Researcher: The target is a MarR family transcriptional regulator from Pseudonocardiaceae.

Target sequence: MKPLGWWLRHLHELLESSMAQTLDAESLTRRHWQVLNTIALGARTPEQVDTAMAPFVTGEGSMAPKVADLRARGWVDDDGTLTADGREAHTRVEERIKEFRAKAVESISDDDYRTTLRTLERCAANLEAA

Starting minibinder: SLSEEEEKEEVARKAFDVQIVLTLIKNNPEASEEIREKAQAILDDMEKAFAEKDKKALKAAQRALAKLIFAITDYFDLQ

The predicted pose of the binder on its target:
């Protein structure tokens, strides 16, 4: 049986590669997807997107270039709202992600999934208190 | 000093931006009920933070907004 750290690293790598493949079908990075979702939820300006994504802005800089790219694709209009094409693209990517999620937890009960989350959260809390 | 006044203005602008984004999420009919409820809970915490002039609670609200956005865009839905 492989130890906890091996499984955490291995599962993380599998999740990252699967998400990257899903997003690559639309020529999107993970940050593009996060920006697209932030706009879909109601953010209108690059500053509001940066506010919503502050942890990533601190490490990677403003999300404004990603917003500009989505606008150049015709997915975000001049008002900062998703266009019809942008909403269609968002729905298309979201459906692919739902398929990936369903495959990843196939035959895993909701109780087992929630127990796993609680266990990982407790481990993290113990290390933060150390 | 001008440095202290500038810091207070920046904190106020960030608080306003956080509140605007949370309000947009709360009122978004395409967001799930769970997401809208979490946005409202953060807004409620912000109202307490403003009433008590608690700058640490304001930073906590900004981090809670970021967590909400991260969870929505994560591999799996919010618990």
């Amino acid at each position: 049986m492989k130890p906890l750290g091996w499984w955490l690293r291995h599962l993380h790598e599998l999740l990252e590669s699967s998400m990257a493949q899903t997003l690559d079908a639309e020529s999107l990075t993970r940050r593009h997807w996060q920006v697209l979702n932030t706009i879909a939820l109601g953010a209108r300006t690059p500053e509001q997107v940066d506010t919503a994504m502050a942890p990533f802005v601190t490490g990677e800089g403003s999300m404004a270039p990603k917003v500009a790219d989505l606008r150049a694709r015709g997915w975000v209009d001049d008002d900062g709202t998703l266009t019809a094409d942008g909403r269609e693209a968002h729905t298309r990517v979201e459906e692919r992600i739902k398929e990936f999620r369903a495959k990843a937890v196939e035959s895993i009960s909701d109780d087992d999934y929630r127990t796993t989350l609680r266990t990982l959260e407790r481990c993290a809390a113990n290390l933060e208190a150390a | 000093s001008l440095s202290e006044e500038e810091e207070k203005e920046e904190v106020a602008r960030k608080a306003f931006d956080v509140q605007i984004v949370l309000t947009l999420i709360k009122n978004n009919p395409e967001a799930s009920e769970e997401i809208r409820e979490k946005a409202q809970a953060i807004l409620d915490d912000m109202e307490k933070a403003f009433a008590e002039k608690d700058k640490k609670a304001l930073k906590a609200a900004q981090r809670a907004l970021a967590k909400l956005i991260f969870a929505i865009t994560d591999y799996f839905d919010l618990q």

Modeller: All the structures and binding effects here come from computation, not from measurement.

Researcher: The first round changes the binder by I20T, in helix 1. What does Ile20 touch, and how does the change fare?

Modeller: The starting binder cannot be placed reliably, so its contacts are unknown. The change is predicted to be helpful and is kept. Thr20 just grazes the target's Gln48, and a smaller, polar side chain may suit that polar neighbour.

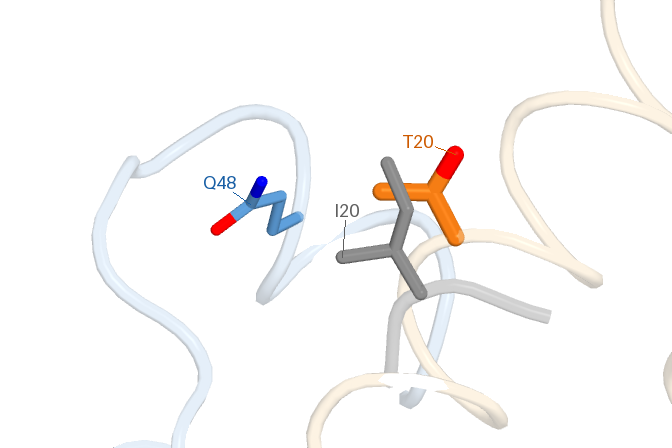
I20T beside the target's Gln48, with the old side chain in gray, the new one in orange and target residues in blue. Each close-up shows one of several predicted models, with close polar atoms joined by dashes; the description keeps to bonds found in a majority of the models.

Researcher: What about adding F16K+D17G, in the same helix?

Modeller: Phe16 has no consistent partner, while Asp17 rests against the target's Thr51. The pair comes out ahead in the prediction and is carried forward. Lys16 also lacks a partner, and Gly17 only brushes Thr51. Elsewhere, binder Glu30 and Ala66 gain contacts with target Arg87 and Phe56, respectively. The binder may settle differently, but neither change can be credited alone.

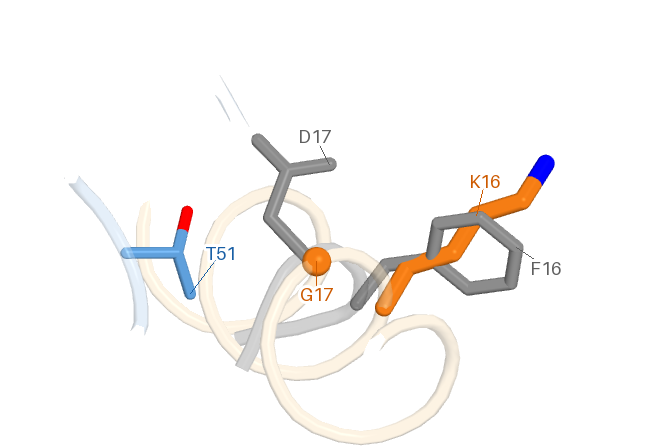
F16K+D17G, shown with the target's Thr51.

Researcher: Next is Y75P, in the binder's tail after helix 3.

Modeller: Tyr75 makes only glancing contact with the target's Arg101. Proline is predicted to be helpful, and it joins the best design so far. It sits against target Met19 and Arg30. Binder Val18, Leu24 and Asn28 also meet target Thr51, Gly42 and Leu41, respectively, though binder Ala66 leaves Phe56. Proline restricts the backbone, which may hold the tail in a shape that fits.

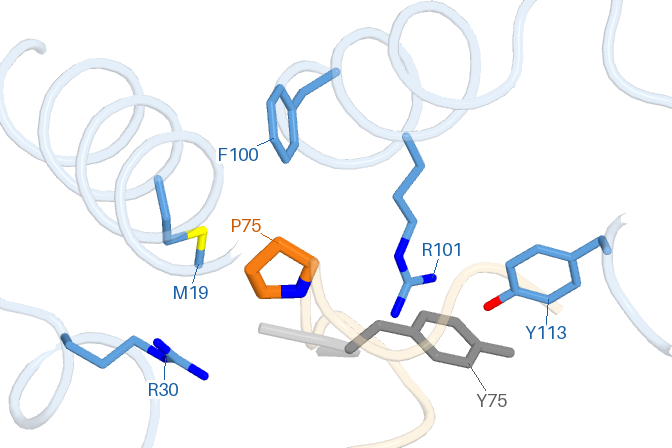
Y75P among target residues Met19, Arg30, Phe100, Arg101 and Tyr113.

Researcher: How does K67R+P75Y do?

Modeller: Lys67, in helix 3, has no lasting target contact, and Pro75 lies against target Met19 and Arg30. This version comes out behind in the prediction and is dropped. Arg67 finds no partner. Tyr75 hydrogen-bonds to target Glu16, Arg30 and Arg101, but binder Asp74 loses its backbone bond to Arg101, and binder Asn28 and Ile72 stop packing against target Leu41. The previous round suggests that losing proline is the cost.

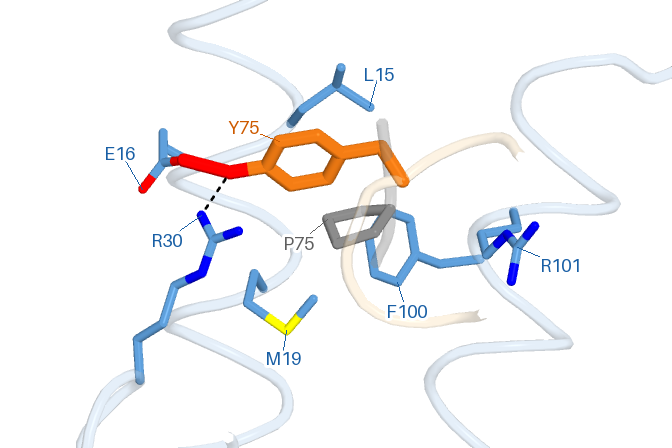
P75Y with nearby target residues, including Glu16, Met19, Arg30 and Arg101.

Researcher: And V21H, in helix 1?

Modeller: Val21 nestles against the target's Gln48 and Thr51. Histidine is predicted to be very harmful, so valine stays. The binder no longer has a dependable placement, possibly because a larger, polar ring cannot fit where the helix lies close to the target.

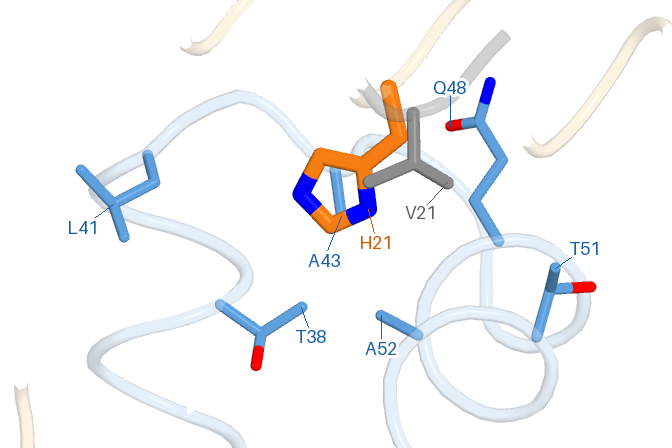
V21H amid target residues including Leu41, Gln48, Thr51 and Ala52.

Researcher: What happens with D74T, in the tail?

Modeller: Asp74 has a backbone hydrogen bond with the target's Arg101. Threonine comes out behind in the prediction and is not kept. That bond survives, and binder Pro75 adds its own. However, binder Phe70 leaves target Phe56, and binder Phe76 leaves target His12 and Glu16. A side chain that branches near the backbone may reshape the tail and displace those rings.

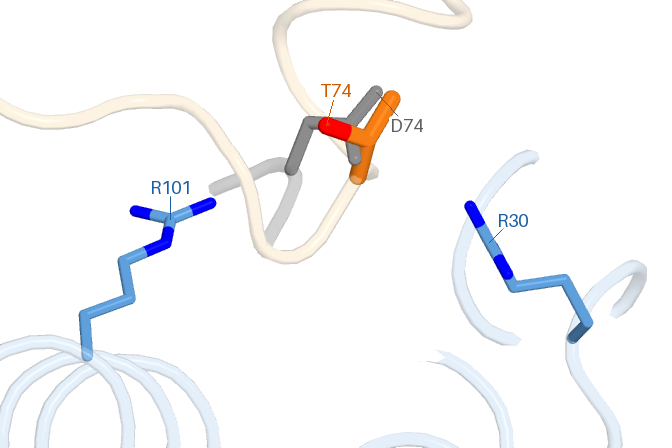
D74T with the target's Arg30 and Arg101.

Researcher: Back in helix 1, what does L24E do?

Modeller: Leu24 lies against Gly42 in a target loop. The change is predicted to be strongly harmful, and leucine remains. Glu24 forms a salt bridge with target Arg44, but binder Asn28, Pro75 and Phe76 lose their packing with target Leu41, Met19 and His12, respectively. The new charge pair apparently cannot make up for looser packing across the interface.

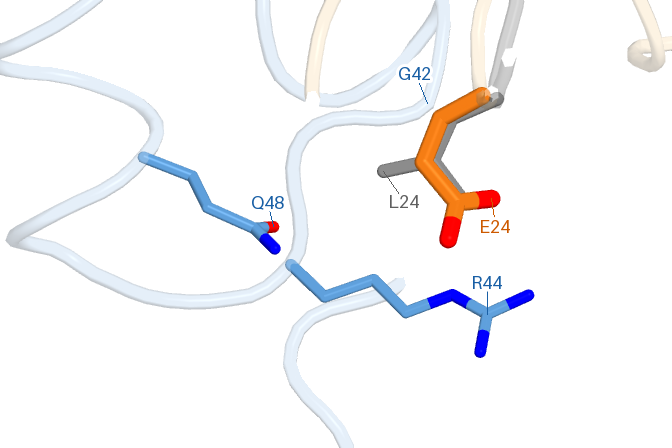
L24E near the target's Gly42, Arg44 and Gln48.

Researcher: Then comes L65V+P75V.

Modeller: Leu65, in helix 3, contacts the target's Thr51 and Ala52, while Pro75 contacts its Met19 and Arg30. The pair falls far behind in the prediction and is discarded. Val65 has no stable partner, Val75 meets target Ile97 instead, and binder Leu78 loses its backbone bond to target Tyr113. Valine may be too short at 65 and may redirect the tail at 75, but the effects cannot be separated.

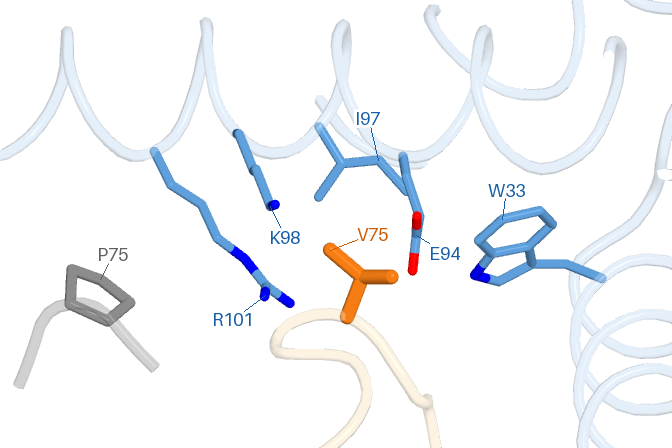
P75V, with the old binder overlaid on the new pose, near target Trp33, Glu94, Ile97 and Arg101.

Researcher: How about N28F, in the loop after helix 1?

Modeller: Asn28 hydrogen-bonds to the backbone of the target's Ala40 and Leu41 and also leans on Leu41. Phenylalanine is predicted to be very harmful and is rejected. No trustworthy pose emerges. Its ring cannot make the amide's hydrogen bonds, and its bulk probably adds to the difficulty.

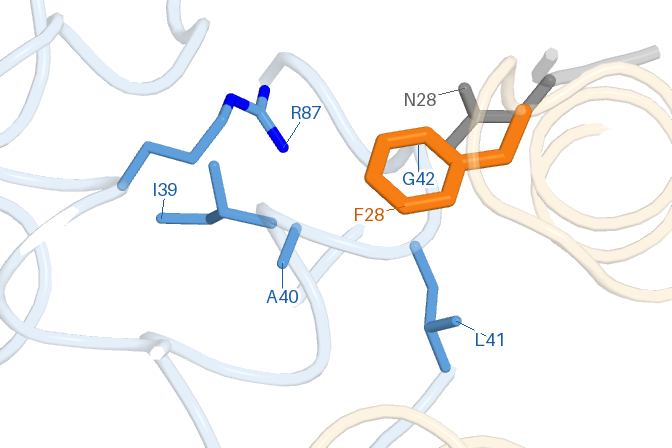
N28F, overlaid on the earlier design's pose, beside target Ala40, Leu41, Gly42 and Arg87.

Researcher: What comes of I25D+N28E+Q62V?

Modeller: Ile25 touches the target's Leu41, Asn28 bonds to the backbone there, and Gln62 touches target Ala54. Together the changes come out far behind in the prediction, and none is kept. The binder's position becomes uncertain. Negative charges would plausibly suit neither a leucine nor backbone carbonyls, though Q62V could also contribute.

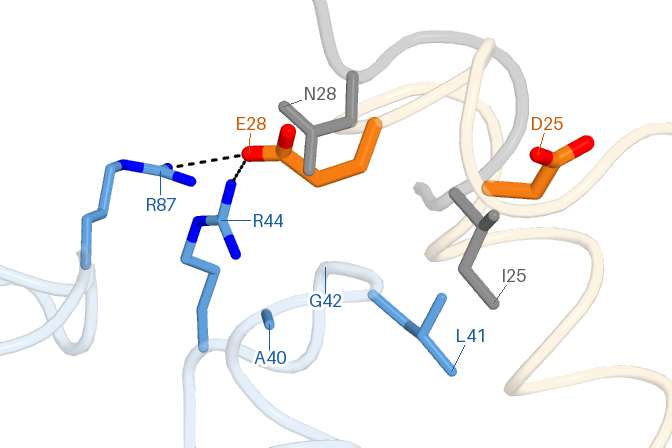
I25D+N28E with the target's Ala40, Leu41, Gly42, Arg44 and Arg87.

Researcher: And A31Y, also in the loop after helix 1?

Modeller: Ala31 lightly touches the target's Leu41. Tyrosine is predicted to be severely harmful, so alanine stays. With no reliable placement, there are no new contacts to interpret, but there may be room for only a small side chain beside Leu41.

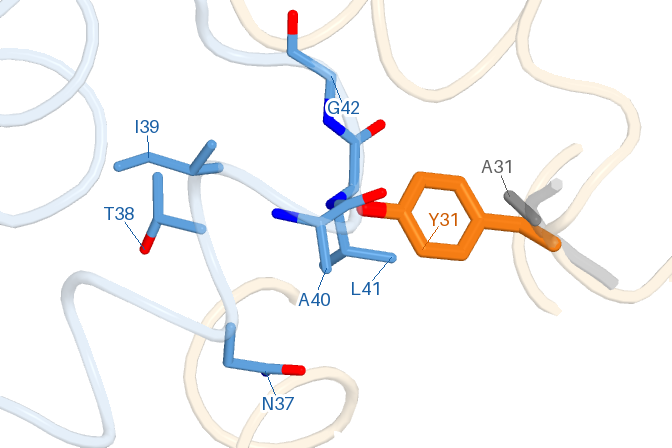
A31Y, overlaid on the earlier design's pose, alongside target residues Asn37 through Gly42.

Researcher: The next round combines D54S+I72P+Q79D.

Modeller: Asp54 has no regular target partner, Ile72 contacts target Leu41, and the terminal Gln79 rests on target Tyr113. This combination comes out ahead in the prediction and becomes the best design so far. Asp79 stays against Tyr113, adds backbone and side-chain hydrogen bonds to it, and forms a salt bridge with target Arg114. Pro72 skims target Arg101, while Ser54 remains unengaged.

Binder Ala66, Phe70 and Thr73 gain target Phe56, Met53 and Glu94, respectively. In exchange, binder Leu24 and Asn28 give up some packing, and Leu78 loses its backbone bond to Tyr113. An acidic anchor at the tail's end is a plausible explanation, although no change is isolated here.

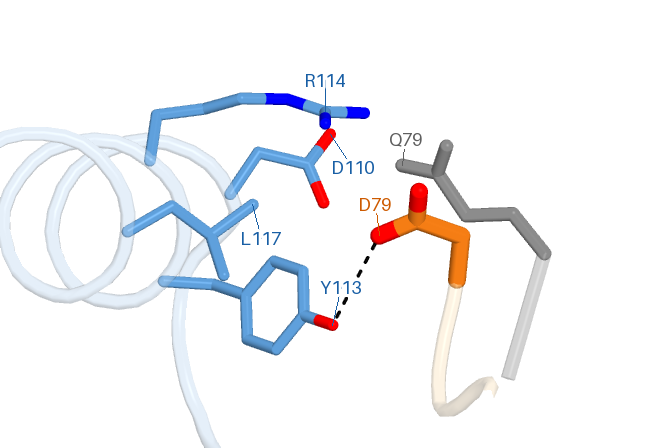
Q79D with the target's Asp110, Tyr113, Arg114 and Leu117.

Researcher: From that design, what does G17D+P72K give?

Modeller: Gly17 and Pro72 only brush the target's Thr51 and Arg101, respectively. The pair is predicted to be harmful and is set aside. Asp17 grazes Thr51, and Lys72 grazes target Ile97. Binder Ile69 gains target Ala52, but binder Ile35, Thr73 and Leu78 lose target Leu41, Glu94 and Leu15. The light contacts at the changed positions explain little, so backbone shape may matter more.

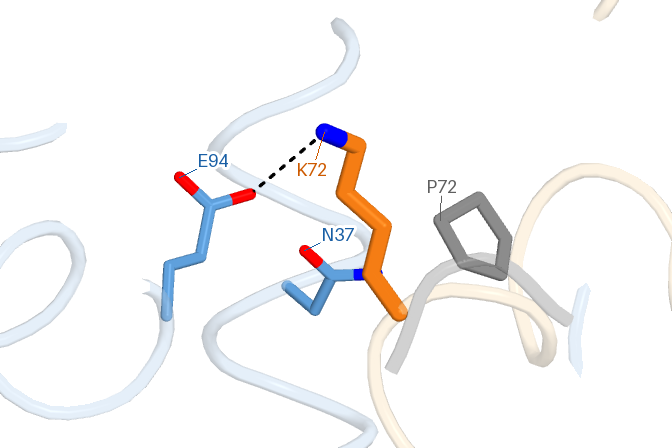
P72K, with the old binder overlaid on the new pose, near target Asn37 and Glu94.

Researcher: What about E30D+D74L?

Modeller: Glu30 lies along the target's Arg87, and Asp74 has its backbone bond with target Arg101. In the prediction this pair comes out far behind, so neither is adopted. Asp30 keeps its contact and adds a salt bridge with Arg87, but Leu74 scarcely reaches Arg101. Binder Pro75 leaves target Phe100, and binder Phe76 leaves target His12 and Glu16. D74T alone causes the same Phe76 losses, which suggests that aspartate helps position the tail.

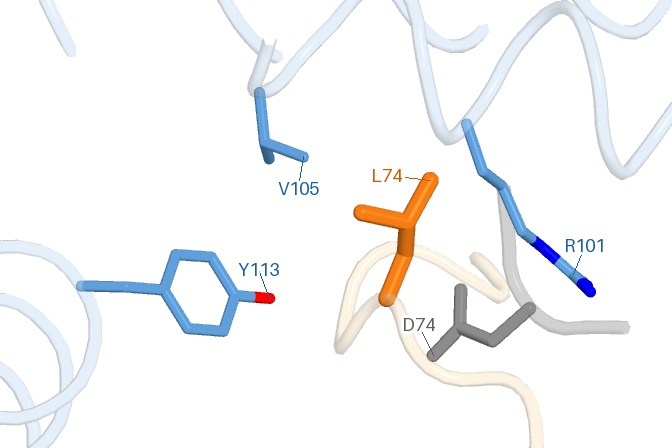
D74L, with the old binder overlaid on the new pose, near target Arg101, Val105 and Tyr113.

Researcher: How does F70W fare, in helix 3?

Modeller: Phe70 fits against the target's Gln34, Met53 and Phe56. Tryptophan is predicted to be harmful, and phenylalanine is retained. Trp70 keeps Gln34 and Phe56 but misses Met53, while binder Asp79 loses its packing with target Tyr113 and its salt bridge to Arg114. The larger ring may shift the tail that follows it.

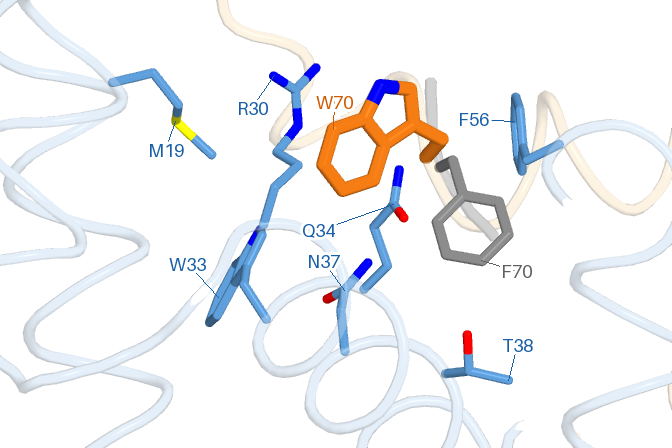
F70W among target residues including Trp33, Gln34, Asn37 and Phe56.

Researcher: And I25L+D77E+D79H?

Modeller: Ile25 contacts target Leu41, Asp77 has a backbone bond with target Arg101, and Asp79 holds target Tyr113 and Arg114. The set is predicted to be highly harmful and is dropped. Leu25 still meets Leu41, but Glu77 and His79 have no lasting contacts, and binder Thr73 and Leu78 lose target Glu94 and Leu15. That points to a loosened tail, without showing which change is responsible.

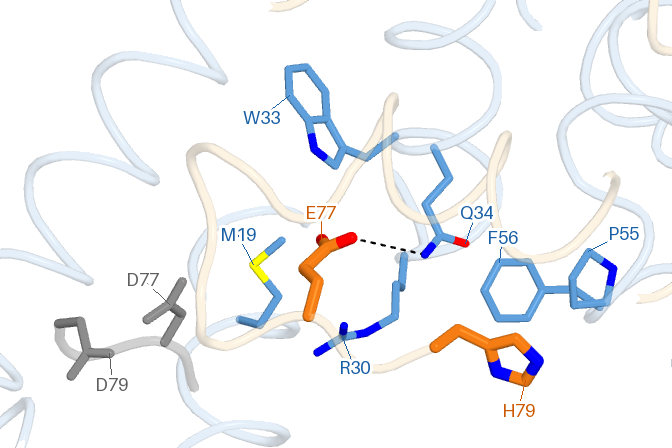
D77E+D79H, with the old binder overlaid on the new pose, and target residues including Met19, Arg30, Trp33 and Phe56.

Researcher: What does E30Y+Q62S+L78M do?

Modeller: Glu30 contacts target Arg87, and Gln62 skims target Ala54 and Pro55. Leu78 sits among the target's Leu15, Arg101, Ala104, Val105 and Tyr113. The variant comes out behind in the prediction and is not carried forward. Tyr30 keeps Arg87, and Ser62 brushes Pro55. Met78 gains a backbone bond to Tyr113 but packs against only Leu15 and Arg101, while binder Asp79 loses some of its hold on Tyr113. Branched leucine may fill this hydrophobic pocket better, though the other changes could matter too.

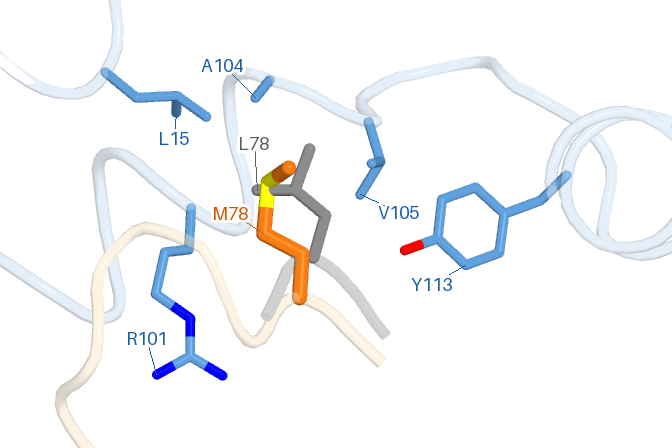
L78M with the target's Leu15, Arg101, Ala104, Val105 and Tyr113.

Researcher: How about G17N+E30Y+T73I?

Modeller: Gly17 grazes target Thr51, Glu30 contacts target Arg87, and Thr73 rests against target Trp33 and Glu94. These changes are predicted to be harmful, leaving the best design so far as it is. Asn17 brushes target Glu47 and Thr51, Tyr30 keeps Arg87, and Ile73 trades Glu94 for target Asn37. Binder Pro75 moves from target Met19 to Ile97 and Arg101, and binder Phe76 leaves target His12 and Glu16. A displaced tail may be the cost, but T73I cannot be singled out.

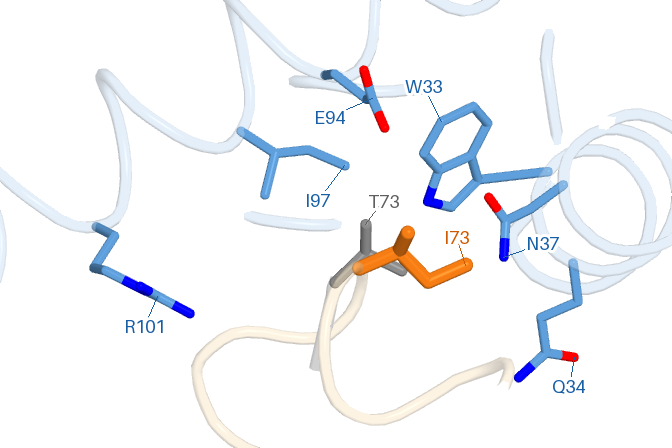
T73I among target residues including Trp33, Asn37, Glu94 and Ile97.

Researcher: What happens with L78W?

Modeller: Leu78 occupies the target pocket of Leu15, Arg101, Ala104, Val105 and Tyr113. Tryptophan comes out behind in the prediction, so leucine stays. Trp78 keeps Leu15, Arg101 and Ala104 but misses the rest. Binder Asp77 loses its backbone bond to Arg101, and binder Asp79 loses packing and a hydrogen bond with Tyr113. The ring is probably too bulky to sit there without moving its neighbours.

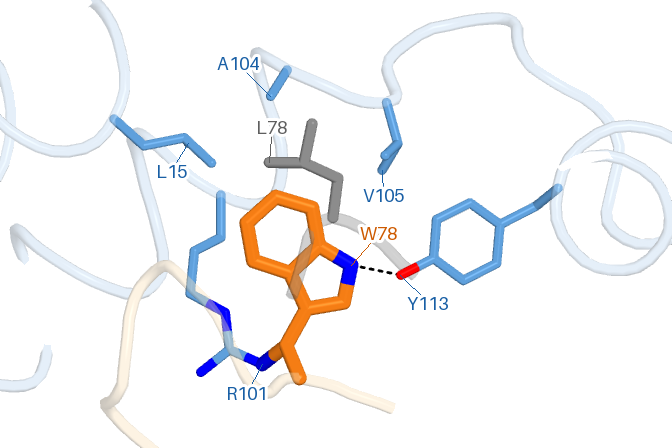
L78W, with the old binder overlaid on the new pose, among target Leu15, Arg101, Ala104, Val105 and Tyr113.

Researcher: Which design is best overall?

Modeller: The one carrying F16K+D17G+I20T+D54S+I72P+Y75P+Q79D. It comes out far ahead of the start in the prediction, with a confidently modelled interface.

Final sequence: SLSEEEEKEEVARKAKGVQTVLTLIKNNPEASEEIREKAQAILDDMEKAFAEKSKKALKAAQRALAKLIFAPTDPFDLD

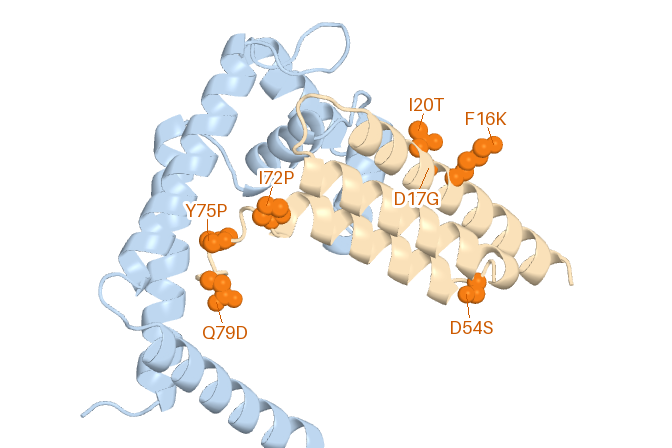
The whole final complex, with the target in pale blue, the binder in pale orange and side chains that differ from the start as orange spheres.

Researcher: So what does this target want from a binder?

Modeller: The predictions favor moderately sized hydrophobic side chains on the binder's helices. Val21 meets target Gln48 and Thr51, while Ile25, Ile35 and Ile69 gather around target Leu41. Leu65, Ala66 and Phe70 cover target Ala52, Met53, Pro55 and Phe56. In the binder loop beside Leu41, the preference is for Asn28, which bonds to the target's backbone, and a small residue at 31.

In the tail, they favor proline at 75 against target Met19 and Phe100, and phenylalanine at 76 against target His12, Leu15 and Glu16. Binder Asp74 and Asp77 supply backbone bonds with target Arg101, Leu78 fills the hydrophobic pocket, and an acidic residue at 79 engages target Tyr113 and Arg114, though its benefit is seen only alongside other changes.

The predictions disfavor bulky rings at binder positions 21, 28 and 31, glutamate at 24, tryptophan at 70 or 78, and the replacements tried for Asp74 and Pro75. They also caution against gaining a salt bridge or hydrogen bond at the expense of the fit around Leu41 or along the tail.